The target is a bacterial ABM domain-containing protein: MLIVTGYMHIDPADLAEFLGALQVLAVATRQRAGNVSYDVAVTDPAAGRLLISERWSDQSALSAHLEAPDTQAFVARWQGRMEGDIRKYDAFNERDLIKR

The starting binder is a nanobody, numbered sequentially along its chain: QWQLVESGGGLVQAGGSLRLSCTASGFSVSEVFLGWYRQTAGNEREWVAWILPLDIYVYADSVKGRFTISRDNAKNTVYLQMNSLKPEDTAVYYCAAVYVKGKELRLHKYWGQGTPVTVSS

Predicted complex (target, then binder):
Amino acid sequence: MLIVTGYMHIDPADLAEFLGALQVLAVATRQRAGNVSYDVAVTDPAAGRLLISERWSDQSALSAHLEAPDTQAFVARWQGRMEGDIRKYDAFNERDLIKR
Amino acid sequence: QWQLVESGGGLVQAGGSLRLSCTASGFSVSEVFLGWYRQTAGNEREWVAWILPLDIYVYADSVKGRFTISRDNAKNTVYLQMNSLKPEDTAVYYCAAVYVKGKELRLHKYWGQGTPVTVSS
Repeated sequence: MLIVTGYMHIDPADLAEFLGALQVLAVATRQRAGNVSYDVAVTDPAAGRLLISERWSDQSALSAHLEAPDTQAFVARWQGRMEGDIRKYDAFNERDLIKR
Repeated sequence: QWQLVESGGGLVQAGGSLRLSCTASGFSVSEVFLGWYRQTAGNEREWVAWILPLDIYVYADSVKGRFTISRDNAKNTVYLQMNSLKPEDTAVYYCAAVYVKGKELRLHKYWGQGTPVTVSS
């Protein structure tokens, strides 16, 4: 499994537009094969800071998402207007946090 | 049909206060992102404040600590409380409702007609 997580920064004036566009992309993304979850949250509105958290079954599913036309359109629209520090991690041995 | 109607603008002395109202019809203020912009003659509209989901509020640096945005869902109305007004706050104030539509992620904004605010020294 892949975990994709990190932060994005955008001008606070653009937050409504950015969040709206990203939430629409998130709805489409959650319907893609191999997406386990896709979530965005504003963590510091004054700084324009957002958290993103994604879980993907495998690299093939993540690559198909990154190459999808709507993902590409989003990236092209926001290129130069956002700063991101988003990382990908291989994850193994998934289990409940608290054993039942 | 979607409509936004601003009210509460007028003439006020520096240091004074005004409360702007924006009443929506045709949609619920809870279904969209809401904000205020302002415009001085010969300039582009300047962002003032947003209400984001989960009642997260954000303000332009020029108005922080002086202006407060709020929402009353029962009245379908958004407010901008403006305190400690300065001559530089003189502008036409616009309410905005923002949503994103379609697979192309197109942004749609609806503007009211604006309410003029004049702050005299």

Every structure and binding outcome here comes from computation, and none has been measured.

How does predicted affinity change when the binder receives K103R+L107R? It falls sharply, so the starting design remains the parent sequence. Both mutations lie in CDR3, where K103 has no stable target contact and L107 rests against target E17. Arginine might seem a natural partner for that glutamate, but the variant cannot be placed reliably on the target. Losing the leucine's packing is a plausible cause, though this round does not separate the two mutations.

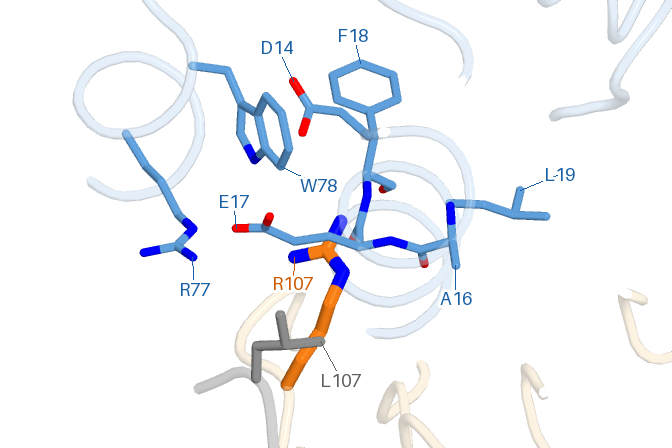
L107R, overlaid on the parent's pose near target A16, E17 and R77, with the old side chain gray, the new one orange and target residues blue. The close-ups each come from a single predicted structure, whose polar contacts are dashed; the text counts only contacts that most of the models share.

Is P53D+K103I predicted to enhance binding? Yes, it is, and the variant becomes the parent sequence. In CDR2, P53 only grazes target L19, whereas D53 hydrogen-bonds to target Q23, whose amide suits a carboxylate. Binder position 103 makes no lasting contact as either residue, and binder F33 loses its contact with target G20. The new hydrogen bond is the likelier source of the gain, but the pair is judged together.

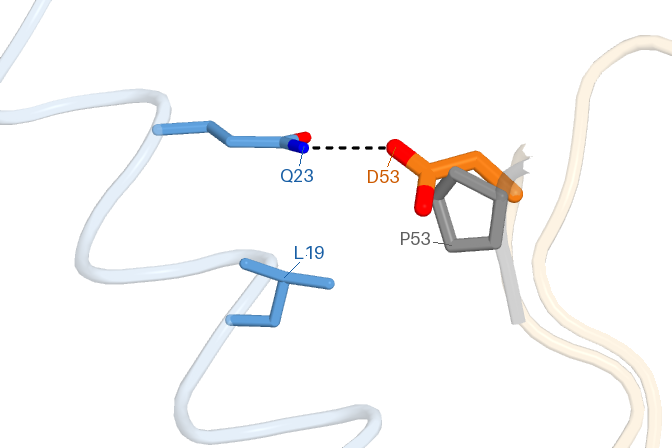
P53D with target L19 and Q23.

Is modelled binding better after F33Y, or not? It is worse, and the mutation is dropped. Either ring at this CDR1 position lies against target A16 and L19, but with tyrosine, binder D53 loses its hydrogen bond to target Q23. The added hydroxyl may disturb that nearby polar pairing.

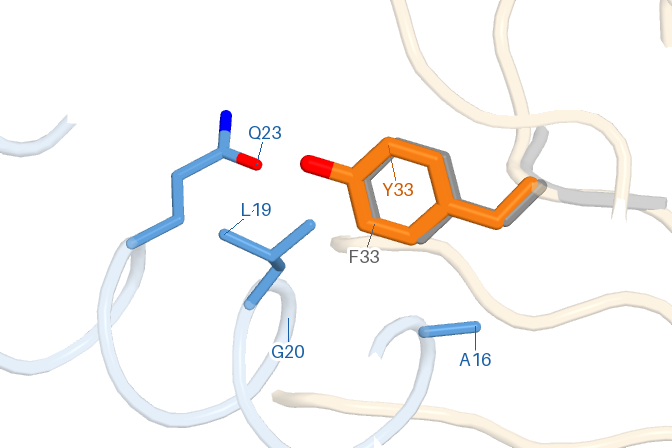
F33Y with target A16, L19, G20 and Q23.

Is G102R+L107I expected to give a stronger binder than the parent sequence, or a weaker one? A stronger one is predicted, and both CDR3 mutations are carried forward. G102 has no consistent contact, while R102 hydrogen-bonds to target Q23 and lies against target V27, a combination suited to arginine's polar tip and long aliphatic stem. Binder I107 touches target E17 and G20 just as the leucine does, and binder V100 loses contact with target V24. The contacts point toward the arginine, although neither mutation is tested alone.

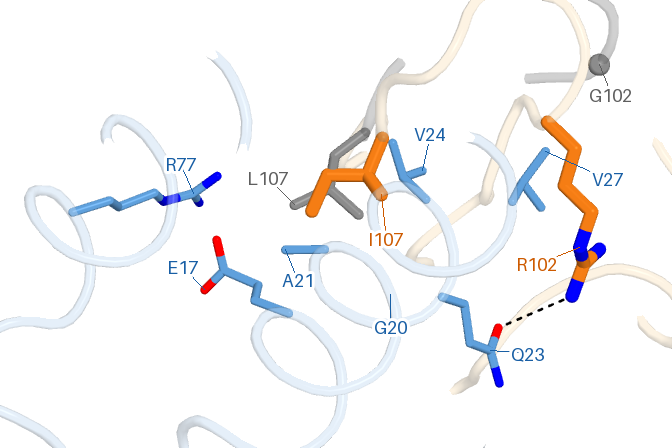
G102R+L107I with target E17, G20, Q23, V24 and V27.

What happens to predicted affinity with V58W+R102L? It falls, and the parent sequence stays. In CDR2, V58 touches only target P45, while W58 spreads over P12, L15, P45 and A46 and hydrogen-bonds to the P12 backbone. Binder L102 meets target V24 and V27, and binder I107 picks up target A21. However, target Q23 loses its hydrogen bonds to binder positions 53 and 102, and binder L52 and I56 part from target L15 and V42, respectively. The added nonpolar contact apparently does not repay these losses.

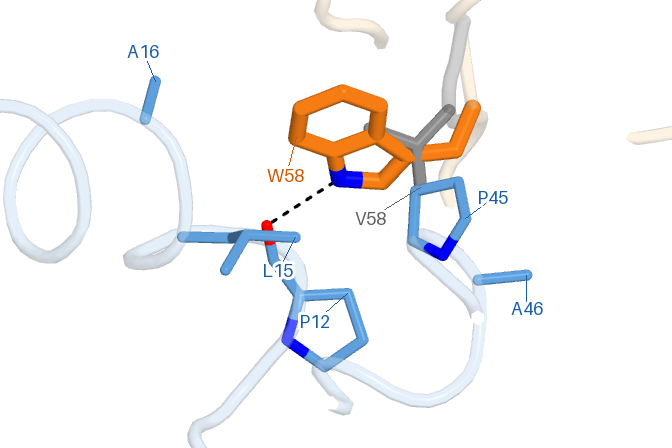
V58W with target P12, L15, A16, P45 and A46.

Does W50Q+V58I enhance computed binding? No, it greatly reduces it, and neither CDR2 mutation is kept. In the parent, W50 hydrogen-bonds to the backbone of target A13 and covers A16, while V58 meets target P45. The variant has no dependable pose from which to read contacts. Glutamine can donate a hydrogen bond but lacks tryptophan's broad face, which may explain the drop, though the larger residue at binder position 58 could share the blame.

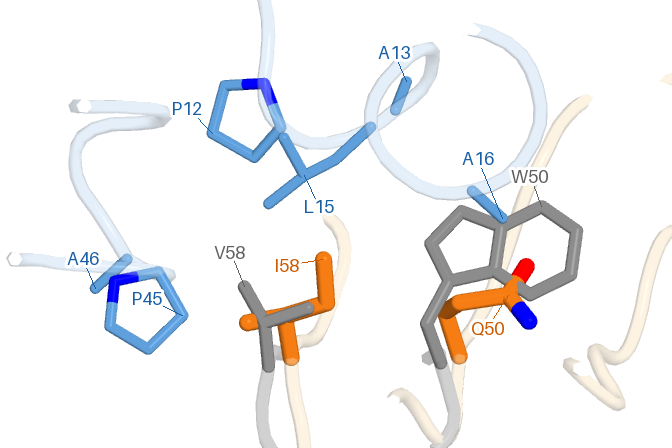
W50Q+V58I with target P12, A13, A16 and P45.

After D53N+V98L, is predicted binding better, or not? It is much worse, so the parent sequence stands. Binder N53 only brushes target L19 and Q23, without the aspartate's hydrogen bond. In CDR3, V98 sits against target A16, whereas the longer L98 meets E17. Binder W50 and R102 also lose their hydrogen bonds, I107 shifts from target E17 to A21 and V24, and binder V58 gains target P12. Such scattered changes suggest that the whole binder sits differently, and either mutation could be responsible.

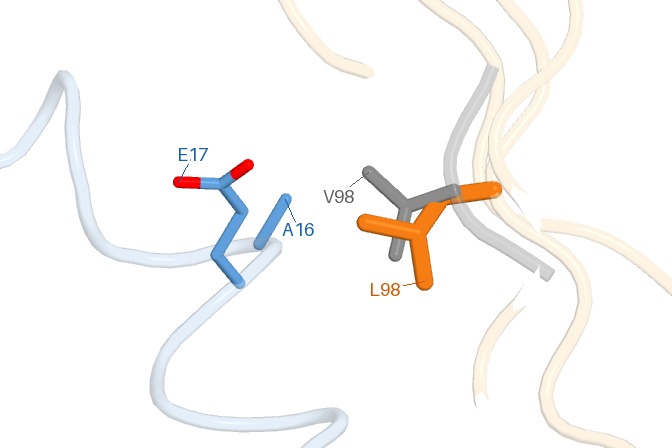
V98L with target A16 and E17.

Which better describes the K101N variant, a stronger predicted binder or a weaker one? A much stronger one, and it becomes the parent sequence. In CDR3, K101 has no persistent contact, and N101 only skims target V24. The contacts do not explain so large a gain. An effect on loop shape or the removal of a positive charge is possible, but neither is demonstrated.

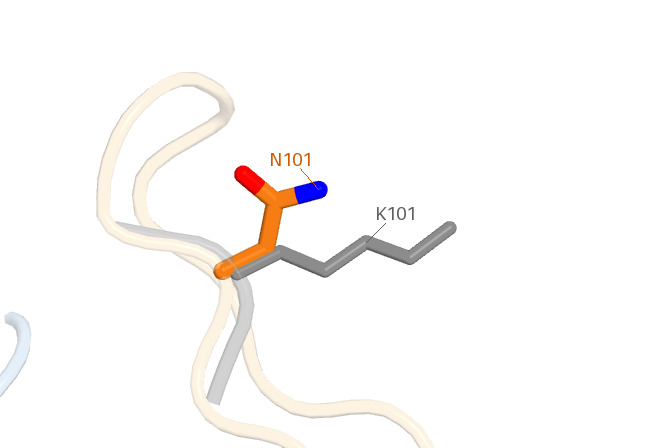
K101N, with no target residue near enough to be drawn.

How does predicted affinity respond to F33V+L52M? It falls steeply, and the pair is discarded. In the parent, F33 of CDR1 covers target A16 and L19, and L52 of CDR2 covers those residues and L15. No trustworthy pose emerges for the variant. A small valine and a flexible methionine probably fit this shared hydrophobic patch poorly, though their separate effects are unknown.

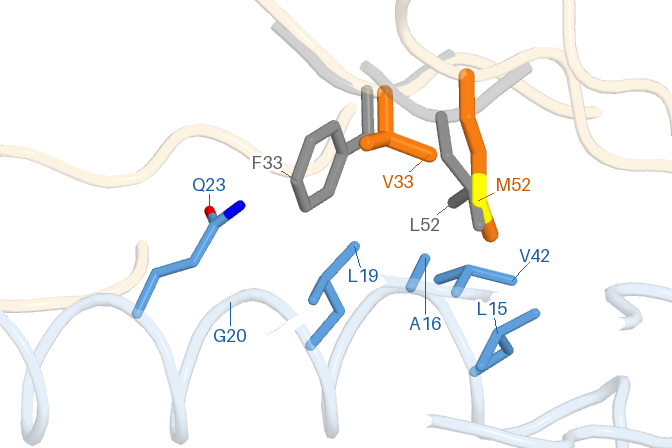
F33V+L52M with target L15, A16, L19 and V42.

Does L105I enhance binding in the prediction? No, it reduces it, and the leucine stays. This CDR3 residue spans target V24 and V27, while isoleucine reaches only V24. The two side chains are equal in size and both nonpolar, so the position of the branch seems to matter for covering both valines.

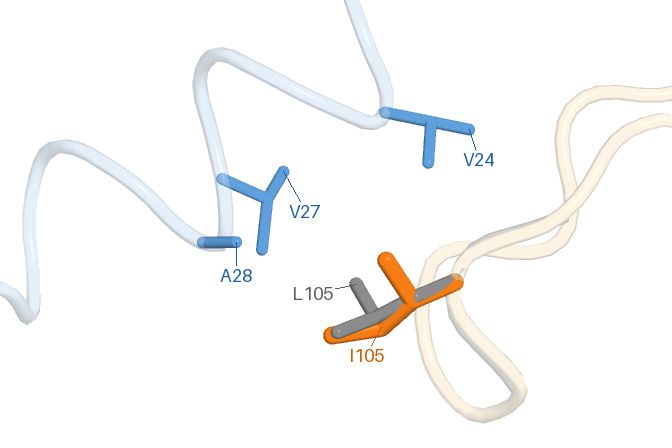
L105I with target V24, V27 and A28.

Is binding expected to be better after D53P, or not? It is predicted to be worse, and D53 is retained. Restoring the CDR2 proline trades the hydrogen bond to target Q23 for packing against target L19, which binder L52 then stops touching. This round isolates position 53 and supports the view that aspartate contributes to the earlier gain from P53D+K103I.

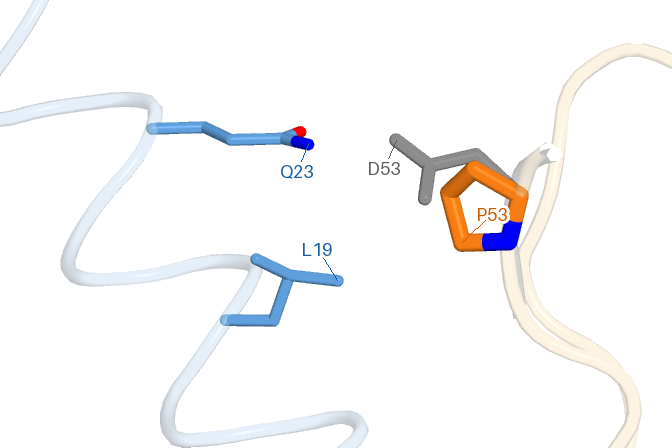
D53P with target L19 and Q23.

Is the I107S variant modelled as a stronger binder than the parent sequence, or a weaker one? A weaker one, so it is set aside. In CDR3, I107 lies across target E17 and G20, but serine keeps only G20. Binder K109 gains packing against E17, while binder L105 loses target V24. A glycine leaves room on a helix surface, and a small polar side chain probably fills that room less well.

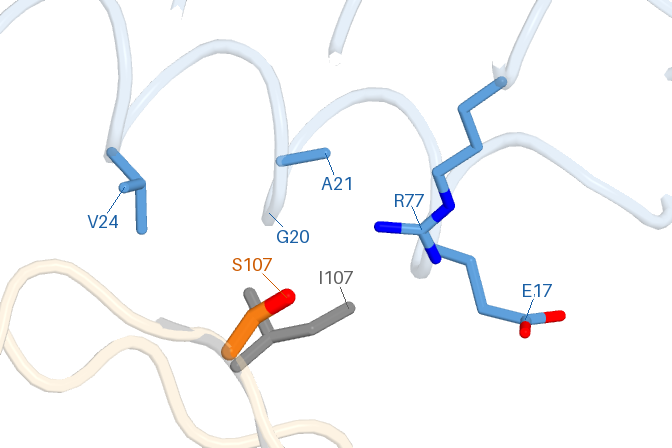
I107S with target E17, G20, A21 and V24.

What change in predicted affinity follows R102T+K109H? It declines, and neither CDR3 mutation is adopted. T102 keeps the contact with target V27 but loses arginine's hydrogen bond to Q23. Binder K109 forms a salt bridge with target E17, which the shorter, mostly neutral histidine hardly reaches. Binder I107 also exchanges target E17 for A21. Either lost polar interaction could account for the decline.

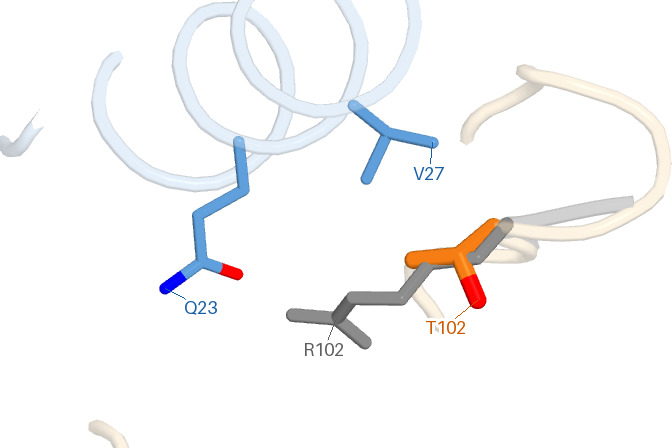
R102T with target Q23 and V27.

Does F33P enhance modelled binding? No, it reduces it severely, and F33 remains. Proline at this CDR1 position touches target A16 but no longer L19. Binder L52, I56 and R102 lose target L19, V42 and V27, respectively, while binder V98 and I107 gain target E17 and A21. Removing the aromatic ring and constraining the backbone appears to unsettle packing well beyond the mutation.

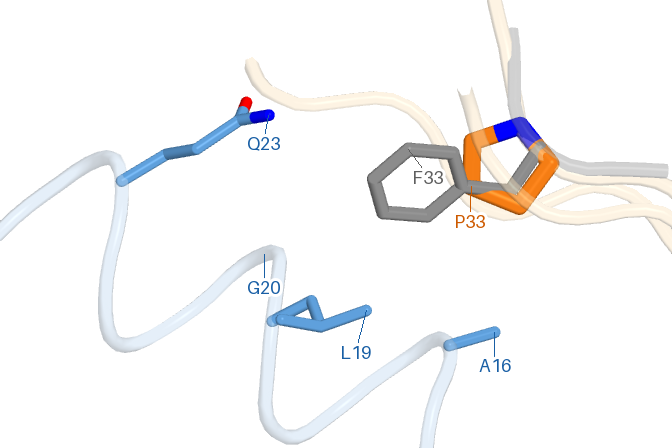
F33P with target A16, L19, G20 and Q23.

Is computed binding better after Y57F, or not? It is essentially unchanged, and the parent sequence is kept. Both rings at this CDR2 position make only glancing contact with target P45, so the hydroxyl seems to contribute little.

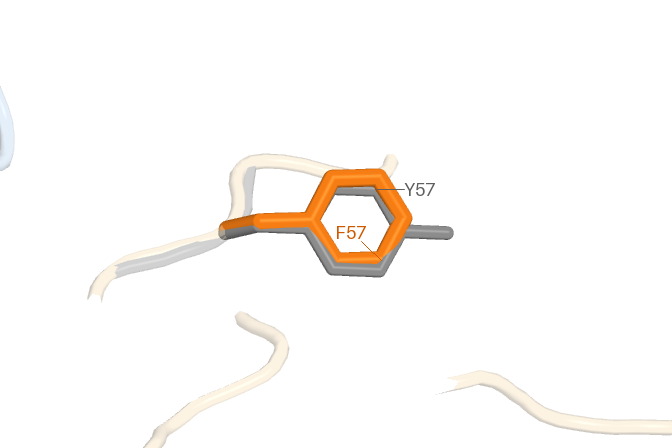
Y57F, with no target residue close enough to show.

Does Y57R make a stronger predicted binder, or a weaker one? Neither, as it is predicted to bind about equally, and Y57 stays. Arginine also just grazes target P45, and binder L52 loses contact with target L19 at no evident cost. Tolerance of both aromatic and charged residues suggests that binder position 57 is peripheral.

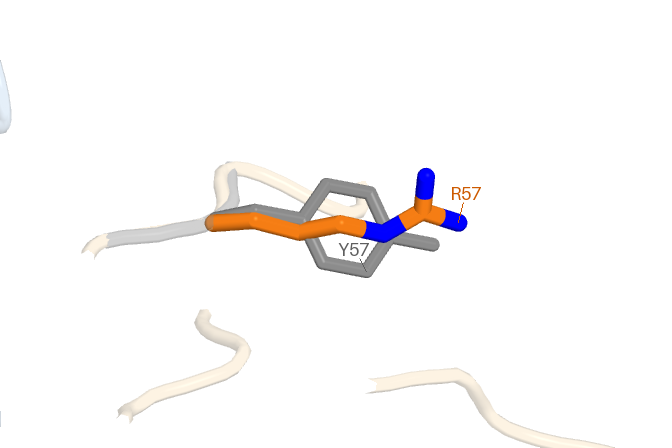
Y57R, with no target residue within drawing distance.

The best design of the series carries P53D+K101N+G102R+K103I+L107I and is predicted to bind far better than the start, with a confidently modelled interface: QWQLVESGGGLVQAGGSLRLSCTASGFSVSEVFLGWYRQTAGNEREWVAWILDLDIYVYADSVKGRFTISRDNAKNTVYLQMNSLKPEDTAVYYCAAVYVNRIELRIHKYWGQGTPVTVSS

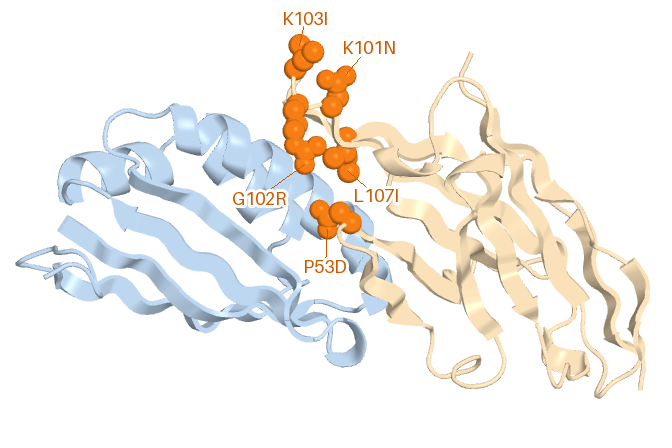
The whole final complex, with the target pale blue, the binder pale orange and the side chains that differ from the start as orange spheres.

The predictions favor a binder that lays well-fitted nonpolar side chains along the target helix from P12 to V27. Binder F33 and L52 cover target A16 and L19, with V98 also against A16. Framework W47 rests on target P12 and A13, and binder W50 combines a broad ring with a hydrogen bond to the A13 backbone. Farther along, the preferred residues are isoleucine at binder position 107, over target E17 and G20, and leucine at 105, across target V24 and V27. Beside the helix, binder I56 and V58 cover the target's V42 and P45 patch.

Among polar residues, the predictions favor binder D53 and R102 as hydrogen-bond partners for target Q23, and binder K109 as a salt-bridge partner for target E17. Asparagine is strongly preferred to lysine at binder position 101, for reasons the contacts leave open, while position 57 tolerates both replacements tried. The predictions argue against shrinking or hydroxylating binder F33, moving the branch of L105, or placing a polar residue at 107. Replacing W50 and enlarging V58 or V98 also look risky, although these are tested only in pairs. Added packing is not favored when it costs the hydrogen bonds to target Q23.